# Designing a minibinder against a DUF4286 family protein

The target is a DUF4286 family protein from a Chloroflexota bacterium.

Target sequence: MATKKGNGLLMVYSDVAAEDDEEYNRWYNEEHIPERLSIPGVLNAARYEAVQGGPRYLACYELESAETWYSAAWQKWLDEPTEWSKRMSPSVIGTAYIRNLYTRIYPDILSEEIRTIRNVTRSSCGPDVSTRRDRRKI

Starting minibinder: MKEWVLKLIEEIKKLAEKLGLELEVYLEEIQDGKDGKPPLALVLTDKEGEIVPTFFISYDFIN

In silico complex, binder last:
């Protein structure tokens, strides 16, 4: 079966309190990942757990493009979550929650796109290097 | 700052090639993260395009 490749990526880092961990993983694996995969333009979804560093969990969504995030289908889930999702969403239950939406610029177009994102920040180093494992089988 | 970012990406690309991996570079859209503002994400994949979760690198730009 041919694997489709897009240029969008959504990374959701999260962690939860220890007493919430079991239900959080059940919700994510049993309801949330399948729910996200049902959205047109979501090509793949995988959960990883940090071997070291944090936050403990990372969900990576491979998307046709960043526009998949803004699609009506995706926004409808945000507007009308299930009752389980209302309790378990990392924005609600998480002790850490970071969500980053990206568009691939390499190997497509590297030099010009990178040039336009130049900003001044307080940090010149600090890569978020982490090793993860697949959590989809929980 | 832009020039050093390009150099860093090129060096990581060379390293990935030595490891038999491919480099993908992603540029941040608008996001609502807690503390970080990682404008770039560097992702390594195998030859089939599957993400190898060994490295996820992000960083801020400096004046």
């Amino acid at each position: 079966m041919a694997t489709k490749k897009g240029n969008g990526l959504l990374m959701v880092y999260s962690d939860v309190a220890a007493e919430d961990d079991e239900e959080y993983n059940r919700w994510y694996n049993e309801e949330h990942i399948p729910e996200r995969l049902s959205i047109p333009g979501v090509l793949n979804a995988a959960r990883y757990e940090a071997v070291q560093g944090g936050p403990r969990y990372l969900a990576c969504y491979e998307l046709e493009s960043a526009e998949t995030w803004y699609s009506a289908a995706w926004q409808k889930w945000l507007d009308e979550p299930t009752e389980w999702s209302k309790r378990m969403s990392p924005s609600v239950i998480g002790t850490a929650y970071i969500r980053n939406l990206y568009t691939r610029i390499y190997p497509d177009i590297l030099s010009e796109e990178i040039r336009t994102i130049r900003n001044v920040t307080r940090s010149s180093c600090g890569p978020d290097v982490s090793t993860r494992r697949d959590r989809r089988k929980i | 700052m832009k020039e050093w970012v390009l150099k860093l990406i090129e060096e990581i690309k060379k390293l990935a090639e030595k490891l038999g991996l491919e480099l993908e570079v992603y540029l941040e859209e608008i996001q609502d993260g807690k503390d970080g503002k990682p404008p770039l994400a560097l992702v390594l994949t195998d030859k089939e395009g599957e993400i190898v979760p060994t490295f996820f690198i992000s960083y801020d730009f400096i004046n």

All structures here are computed, and every effect on binding is inferred from them rather than measured.

## Round 1: M1E, D35Y, P38M

Three binder loop residues are replaced. Met1 rests against the target's Arg118, while Asp35 grazes target Arg122 and Pro38 grazes target Asn100 and Tyr102.

The variant is predicted to bind about as tightly as the starting design, which remains the current lead. Tyr35 and Met38 both reach target Ile98, and Met38 also meets target Tyr13 and makes a backbone hydrogen bond to Tyr102. However, the binder shifts and loses contact with target Arg118 and Ile117, perhaps cancelling those gains.

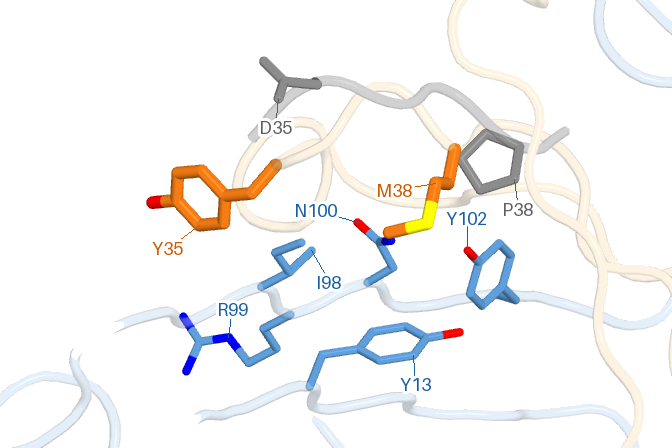
P38M and D35Y near target Tyr13, Ile98 and Tyr102, with old side chains gray, new ones orange and target residues blue. Throughout, dashed lines are the polar contacts of just the one model drawn; some don't hold up in repeat predictions, and the text doesn't count them.

## Round 2: L27R, D60Y, I62S

Leu27, in the binder's first strand, pairs its backbone with target Thr103 and lies against Ile105 and Ile117. In the binder's tail, Asp60 forms a salt bridge with target Arg122, and Ile62 brushes the same region.

Predicted affinity is essentially unchanged, so the current lead stands. Arg27 keeps the backbone pairing and the Ile105 contact, as a long side chain can. Ser62 gains a hydrogen bond to target Asp128, possibly offsetting the lost salt bridges to target Arg122 and Arg99.

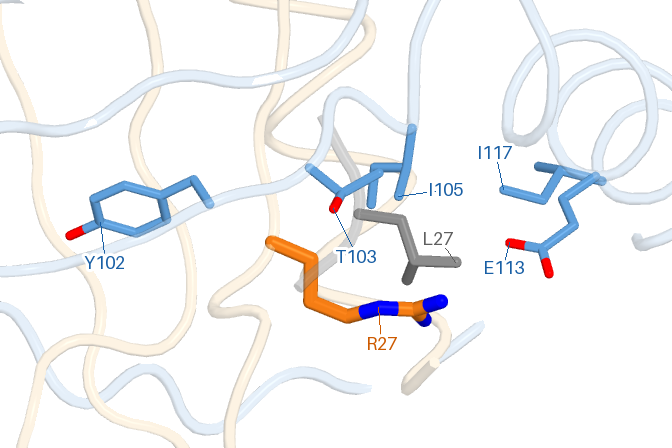
L27R beside target Thr103, Ile105 and Ile117.

## Round 3: K13L, V25F, Y26Q

The binder's helical Lys13 hydrogen-bonds to target Tyr106. On its first strand, Val25 pairs with and presses against target Ile105 and Tyr106, and Tyr26 covers target Leu9, Tyr102, Thr103 and Arg104.

This combination is predicted to bind far more weakly and is dropped. No reliable complex emerges, so the cause is uncertain. A bulky phenylalanine may crowd the paired strands, but the other two replacements also disturb this patch.

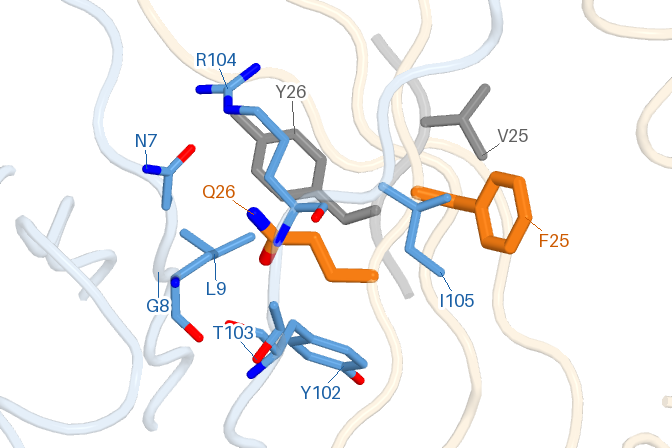
Y26Q and V25F along target residues Tyr102 to Ile105, near Leu9.

## Round 4: E29Q, T54V, I62L

Binder Glu29 pairs with target Leu101, touches Ala66 and hydrogen-bonds to Thr103. Binder Thr54 and Ile62 have only glancing contacts.

The replacements are expected to reduce affinity, and none is kept. Gln29 retains the backbone pairing but loses the Thr103 hydrogen bond, for which a carboxylate may be the better acceptor. Val54 reaches target Met11, while Leu62 has no stable partner. The shifted binder also gives up contacts with target Tyr48, Glu62 and Ile117, which could contribute.

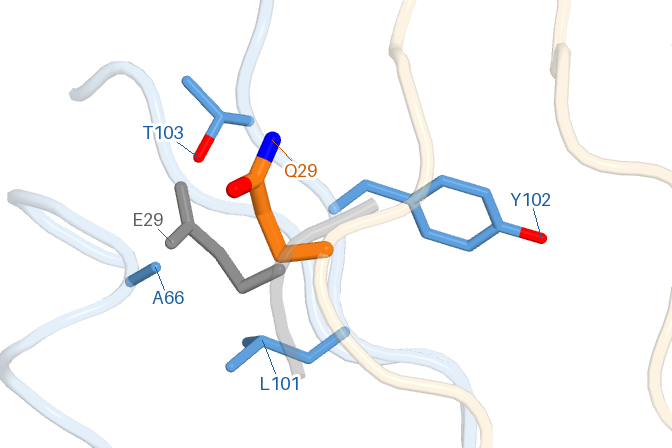
E29Q among target Ala66, Leu101, Tyr102 and Thr103.

## Round 5: I9L, I30D, P38H

In the binder's helix, Ile9 leans on target Leu110. Binder Ile30 just reaches target Tyr70 and Leu101, and Pro38 skims target Asn100 and Tyr102.

The result is predicted to bind more tightly and becomes the current lead. His38 makes a backbone hydrogen bond to target Tyr102, and binder Glu24 settles against target Pro107. Neither Leu9 nor Asp30 has a stable contact in this model, so the contacts explain the gain only in part.

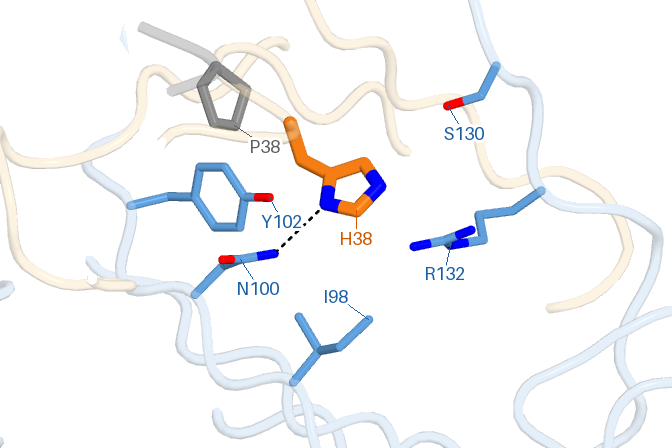
P38H near target Ile98, Asn100 and Tyr102.

## Round 6: K13N, L27S, S58A

Binder Lys13 hydrogen-bonds to target Tyr106, and Leu27 pairs with target Thr103 while touching Ile105. Binder Ser58 has no regular partner.

Together these replacements are expected to enhance affinity, and all three enter the current lead. Asn13 lies against target Ile117, Ser27 preserves both contacts of the leucine, and Ala58 stays free. The likelier source of the gain is nearby: as the binder moves, its Asp30 pairs with the backbone of target Leu101 and forms a salt bridge with Arg99, securing more of the strand.

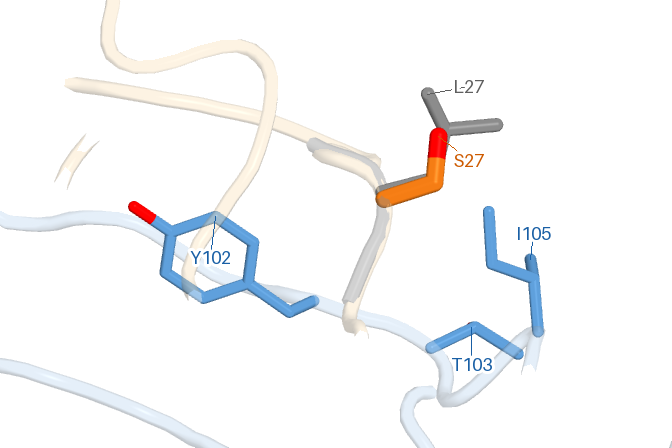
L27S by target Thr103 and Ile105, with the old binder overlaid on the new pose.

## Round 7: S27L, E50D, T54V

Binder Ser27 contacts target Thr103 and Ile105. Glu50 lightly touches target Asn44, and Thr54 lightly touches the target loop from Arg132 to Asp134.

Predicted binding becomes much weaker, and the variant is set aside. Leu27 makes the same contacts as serine, Asp50 finds no partner, and Val54 meets target Met11. Binder Asp30 loses both its salt bridge and its backbone pairing, a plausible cost. T54V also accompanied the loss in round 4, which makes it a suspect, although it is never tested alone.

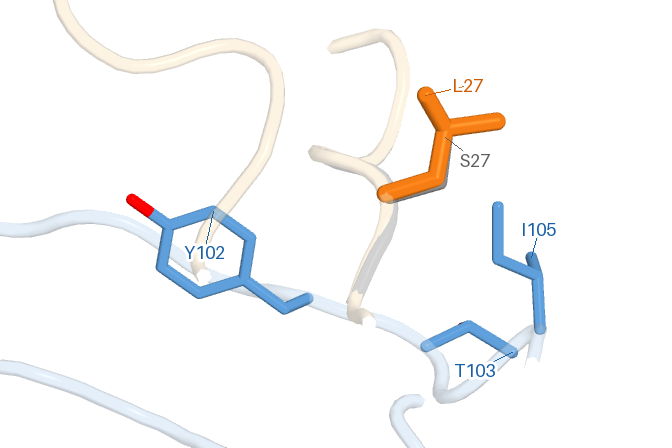
S27L next to target Tyr102, Thr103 and Ile105.

## Round 8: K14W, K34L, P53A

Binder Lys14 has no lasting target contact. Lys34 pairs its backbone with target Tyr97, and Pro53 sits on target Tyr48.

A large drop in affinity is expected, so the current lead is retained. The complex cannot be modelled with confidence, leaving no contacts to interpret. Exchanging two lysines for hydrophobic residues may be unfavorable at exposed sites, but the changed proline could matter too.

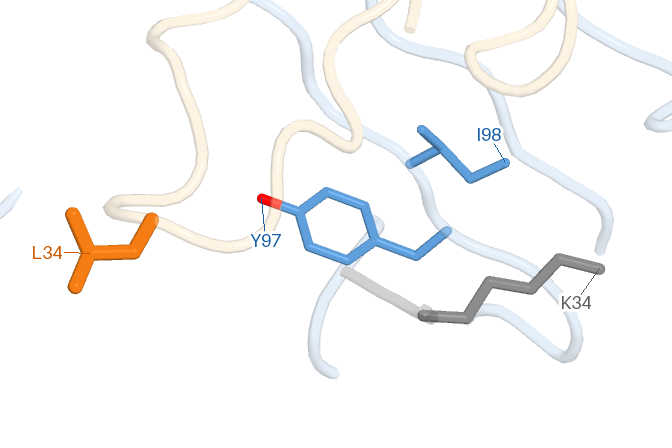
K34L near target Tyr97 and Ile98, with the variant overlaid on the earlier design's pose.

## Round 9: Y26F, D32N, F55H

Binder Tyr26 spans target Leu9 and residues 102 to 104. Asp32 hydrogen-bonds to target Tyr97 and pairs with the backbone of Arg99, while Phe55 has no steady partner.

This variant is predicted to bind more weakly and is not carried forward. Phe26 covers the same residues as tyrosine, and His55 adds a hydrogen bond to target Asp134. Asn32 keeps its backbone pairing but lets go of target Tyr97. That suggests an acid suits position 32, beside a tyrosine hydroxyl and a positive arginine.

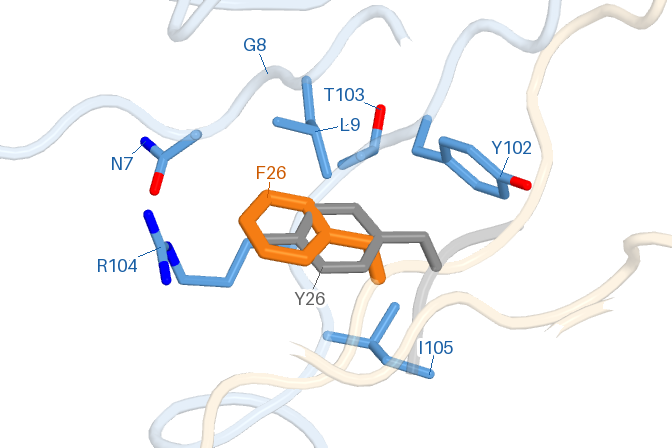
Y26F against target Leu9, Tyr102, Thr103 and Arg104.

## Round 10: H38G, A41E, F55Y

In the current lead, binder His38 touches target Tyr13, Ile98 and Asn100, with hydrogen bonds to Asn100 and Tyr102. Ala41, on the binder's second strand, rests on target Tyr102, and Phe55 is unengaged.

The trio is expected to reduce affinity sharply and is discarded. Gly38 loses the histidine's contacts, Tyr55 gains none, and binder Asp30 separates from target Leu101. Glu41 pushes a charge against target Met11 and Tyr102, a largely nonpolar surface that probably suits alanine better.

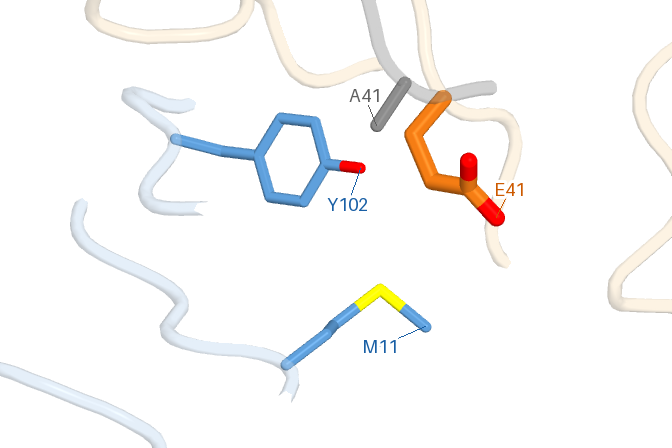
A41E facing target Met11 and Tyr102.

## Round 11: L9F, S27L, E28L

Binder Leu9 now touches target Ile117. Ser27 contacts target Thr103 and Ile105, and Glu28 lies on target Tyr102.

Tighter binding is predicted, making this the current lead. Phe9 meets target Tyr106, and binder Leu6 and Leu23 join it around that ring. Leu28 covers target Asn100 as well as Tyr102, so better nonpolar packing around both tyrosines is a likely explanation. Leu27 adds no contacts. Since S27L appears in both this gain and the loss of round 7, it seems to decide neither.

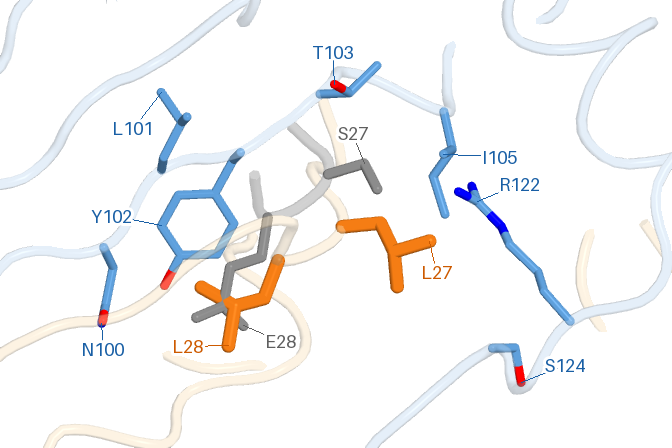
S27L and E28L along target Asn100 to Ile105, with the old binder overlaid on the new pose.

## Round 12: F9I, L28N, H38P

Binder Phe9 rests on target Tyr106, and Leu28 on target Asn100 and Tyr102. His38 hydrogen-bonds to those last two residues and touches target Ser130.

The model is predicted to bind far more weakly, leaving the current lead in place. Ile9 hardly reaches Tyr106, and binder Leu6, Asn13 and Leu23 all come away from it. Asn28 retains only Tyr102, and Pro38 makes no hydrogen bonds. The breakup of the Tyr106 cluster is one plausible cause among these losses.

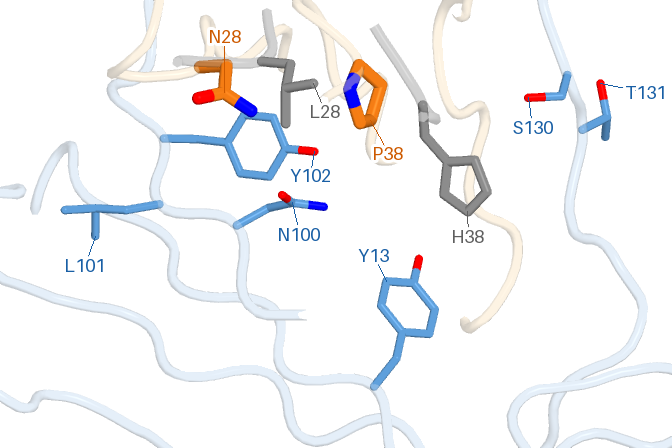
H38P and L28N near target Asn100, Tyr102 and Ser130.

## Round 13: F9M, D30H, L40A

Binder Phe9 contacts target Tyr106, while Asp30 pairs with target Leu101 and forms a salt bridge with Arg99. Leu40 grazes target Tyr102 and Ile105.

Affinity is expected to fall, so these replacements are left behind. Met9 still touches Tyr106, but binder Leu6 and Asn13 no longer do, and Ala40 remains marginal. His30 keeps the backbone pairing and reaches target Trp69. Binder Asp32 takes over the Arg99 salt bridge but loses its hydrogen bond to target Tyr97. Both ends of the paired region thus appear to suffer.

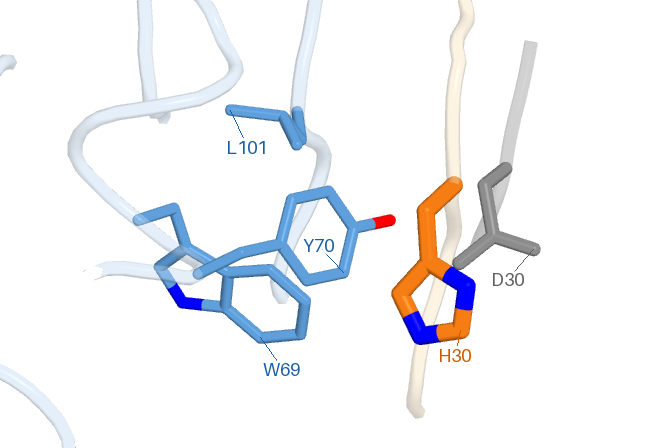
D30H near target Trp69, Tyr70 and Leu101, with the old binder overlaid on the new pose.

## Round 14: Y26N, L27W, K37L

Binder Tyr26 covers target Leu9 and residues 102 to 104, Leu27 contacts target Thr103 and Ile105, and Lys37 brushes target Asp128.

No real change in affinity is predicted, and the current lead is kept. Asn26 holds only target Leu9 and Tyr102, Trp27 extends to target Ile117, and Leu37 has no partner. The larger residue at 27 may compensate for the smaller one at 26, or neither side chain may be critical.

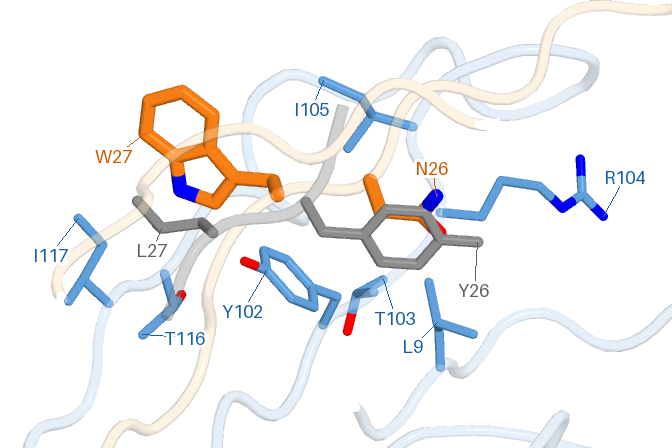
L27W and Y26N near target Leu9, Tyr102, Ile105 and Ile117.

## Round 15: H38P, E50D, P53K

Binder His38 hydrogen-bonds to target Asn100 and Tyr102. Glu50 only skims target Asn44 and Lys137, and Pro53 lies against target Tyr48 and Arg135.

These replacements are expected to enhance affinity and give a new current lead. Asp50 forms a salt bridge with target Lys137, while Lys53 forms one with Asp134 and hydrogen-bonds to the backbone of Arg132. Binder Asp46 also pairs with target Arg133. Matching charges along the target's tail probably drives the gain. Pro38 has no stable contact, so the histidine's bonds seem dispensable here. E50D made no salt bridge in round 7, suggesting that it depends on its neighbors.

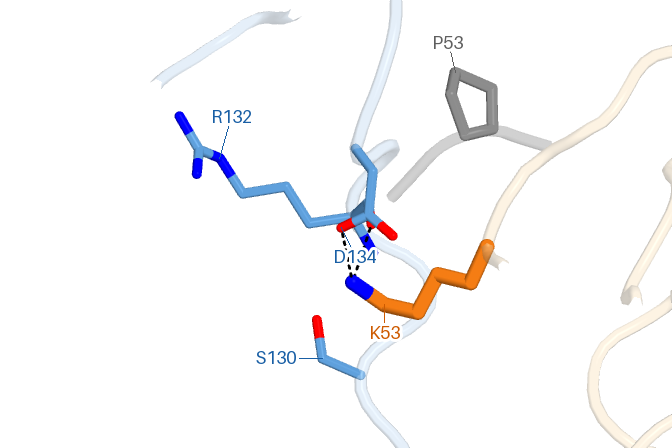
P53K by target Ser130, Arg132 and Asp134, with the old binder overlaid on the new pose.

## Round 16: L19R, F56V, F61Y

Binder Leu19 just touches target Val129, Phe56 rests on target Tyr13, and Phe61 has no consistent contact.

The variant is predicted to bind more weakly and is not adopted. Arg19 hydrogen-bonds to target Ser130, and Tyr61 stays free. Val56 no longer reaches Tyr13, and binder Lys53 loses its salt bridge to target Asp134. Those losses apparently outweigh the new bond.

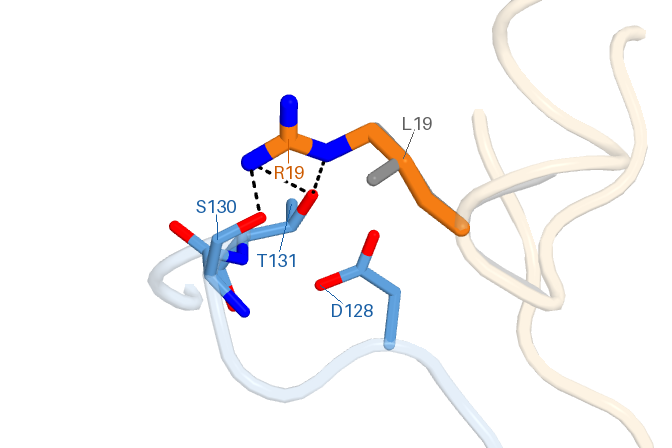
L19R near target Asp128, Ser130 and Thr131, with the old binder overlaid on the new pose.

## Round 17: F9I, D50E, K53P

Binder Phe9 sits on target Tyr106, while Asp50 and Lys53 form salt bridges with target Lys137 and Asp134, respectively.

Much weaker binding is predicted, so the current lead holds. Glu50 merely grazes target Asn44, Pro53 has no stable contact, and binder Asp46 releases target Arg133. Ile9 still touches Tyr106, but binder Leu6 does not. The collapse of the charge network supports the reading of round 15, although F9I may share the blame.

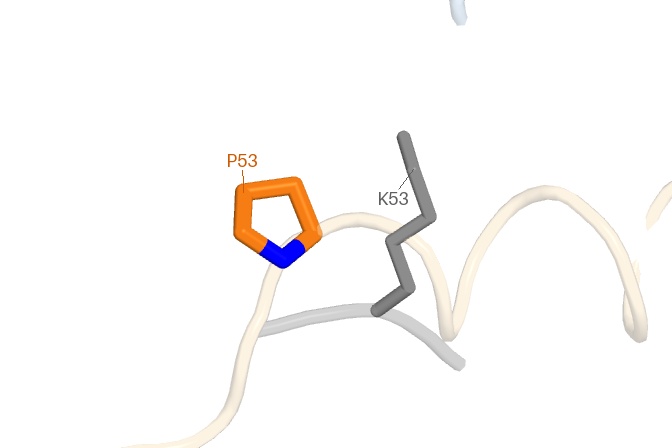
K53P, with the old binder overlaid on the new pose and no target residue near enough to draw.

## The final design and what the target wants

The best design comes from round 15 and accumulates the replacements of rounds 5, 6, 11 and 15. It is predicted to bind far more tightly than the start, with a confidently modelled interface.

Final minibinder: MKEWVLKLFEEINKLAEKLGLELEVYLLEDQDGKDGKPPLALVLTDKEGDIVKTFFIAYDFIN

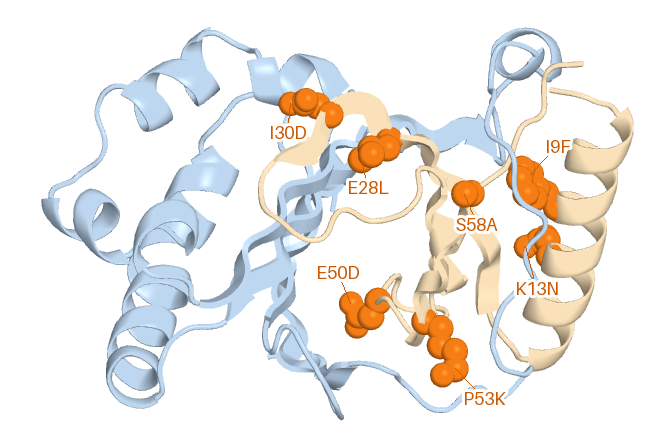
The final complex, with the target pale blue, the binder pale orange and side chains that differ from the start as orange spheres.

The predictions favor a binder that pairs its backbone along the target strand from Tyr97 to Tyr106, using binder positions 25, 27, 29, 30, 32 and 34. Acids suit the middle of this stretch, with Glu29 at target Thr103, Asp30 at Arg99 and Asp32 at Tyr97. Position 27 tolerates widely different side chains.

The favored nonpolar contacts center on target tyrosines. Binder Phe9, with Leu6, Leu23 and Val25, gathers around Tyr106. Binder Tyr26, Leu28 and a small Ala41 meet Tyr102, and Phe56 meets Tyr13. At the target's tail, the models prefer complementary charges: binder Asp46 for Arg133, Asp50 for Lys137 and Lys53 for Asp134.

The predictions argue against trading Phe9 for isoleucine or methionine, neutralizing the strand's acids, adding bulk at 25, placing a charge at 41, using valine at 54 or 56, and breaking the tail's salt bridges. Because every replacement was tested alongside others, each of these preferences remains an inference.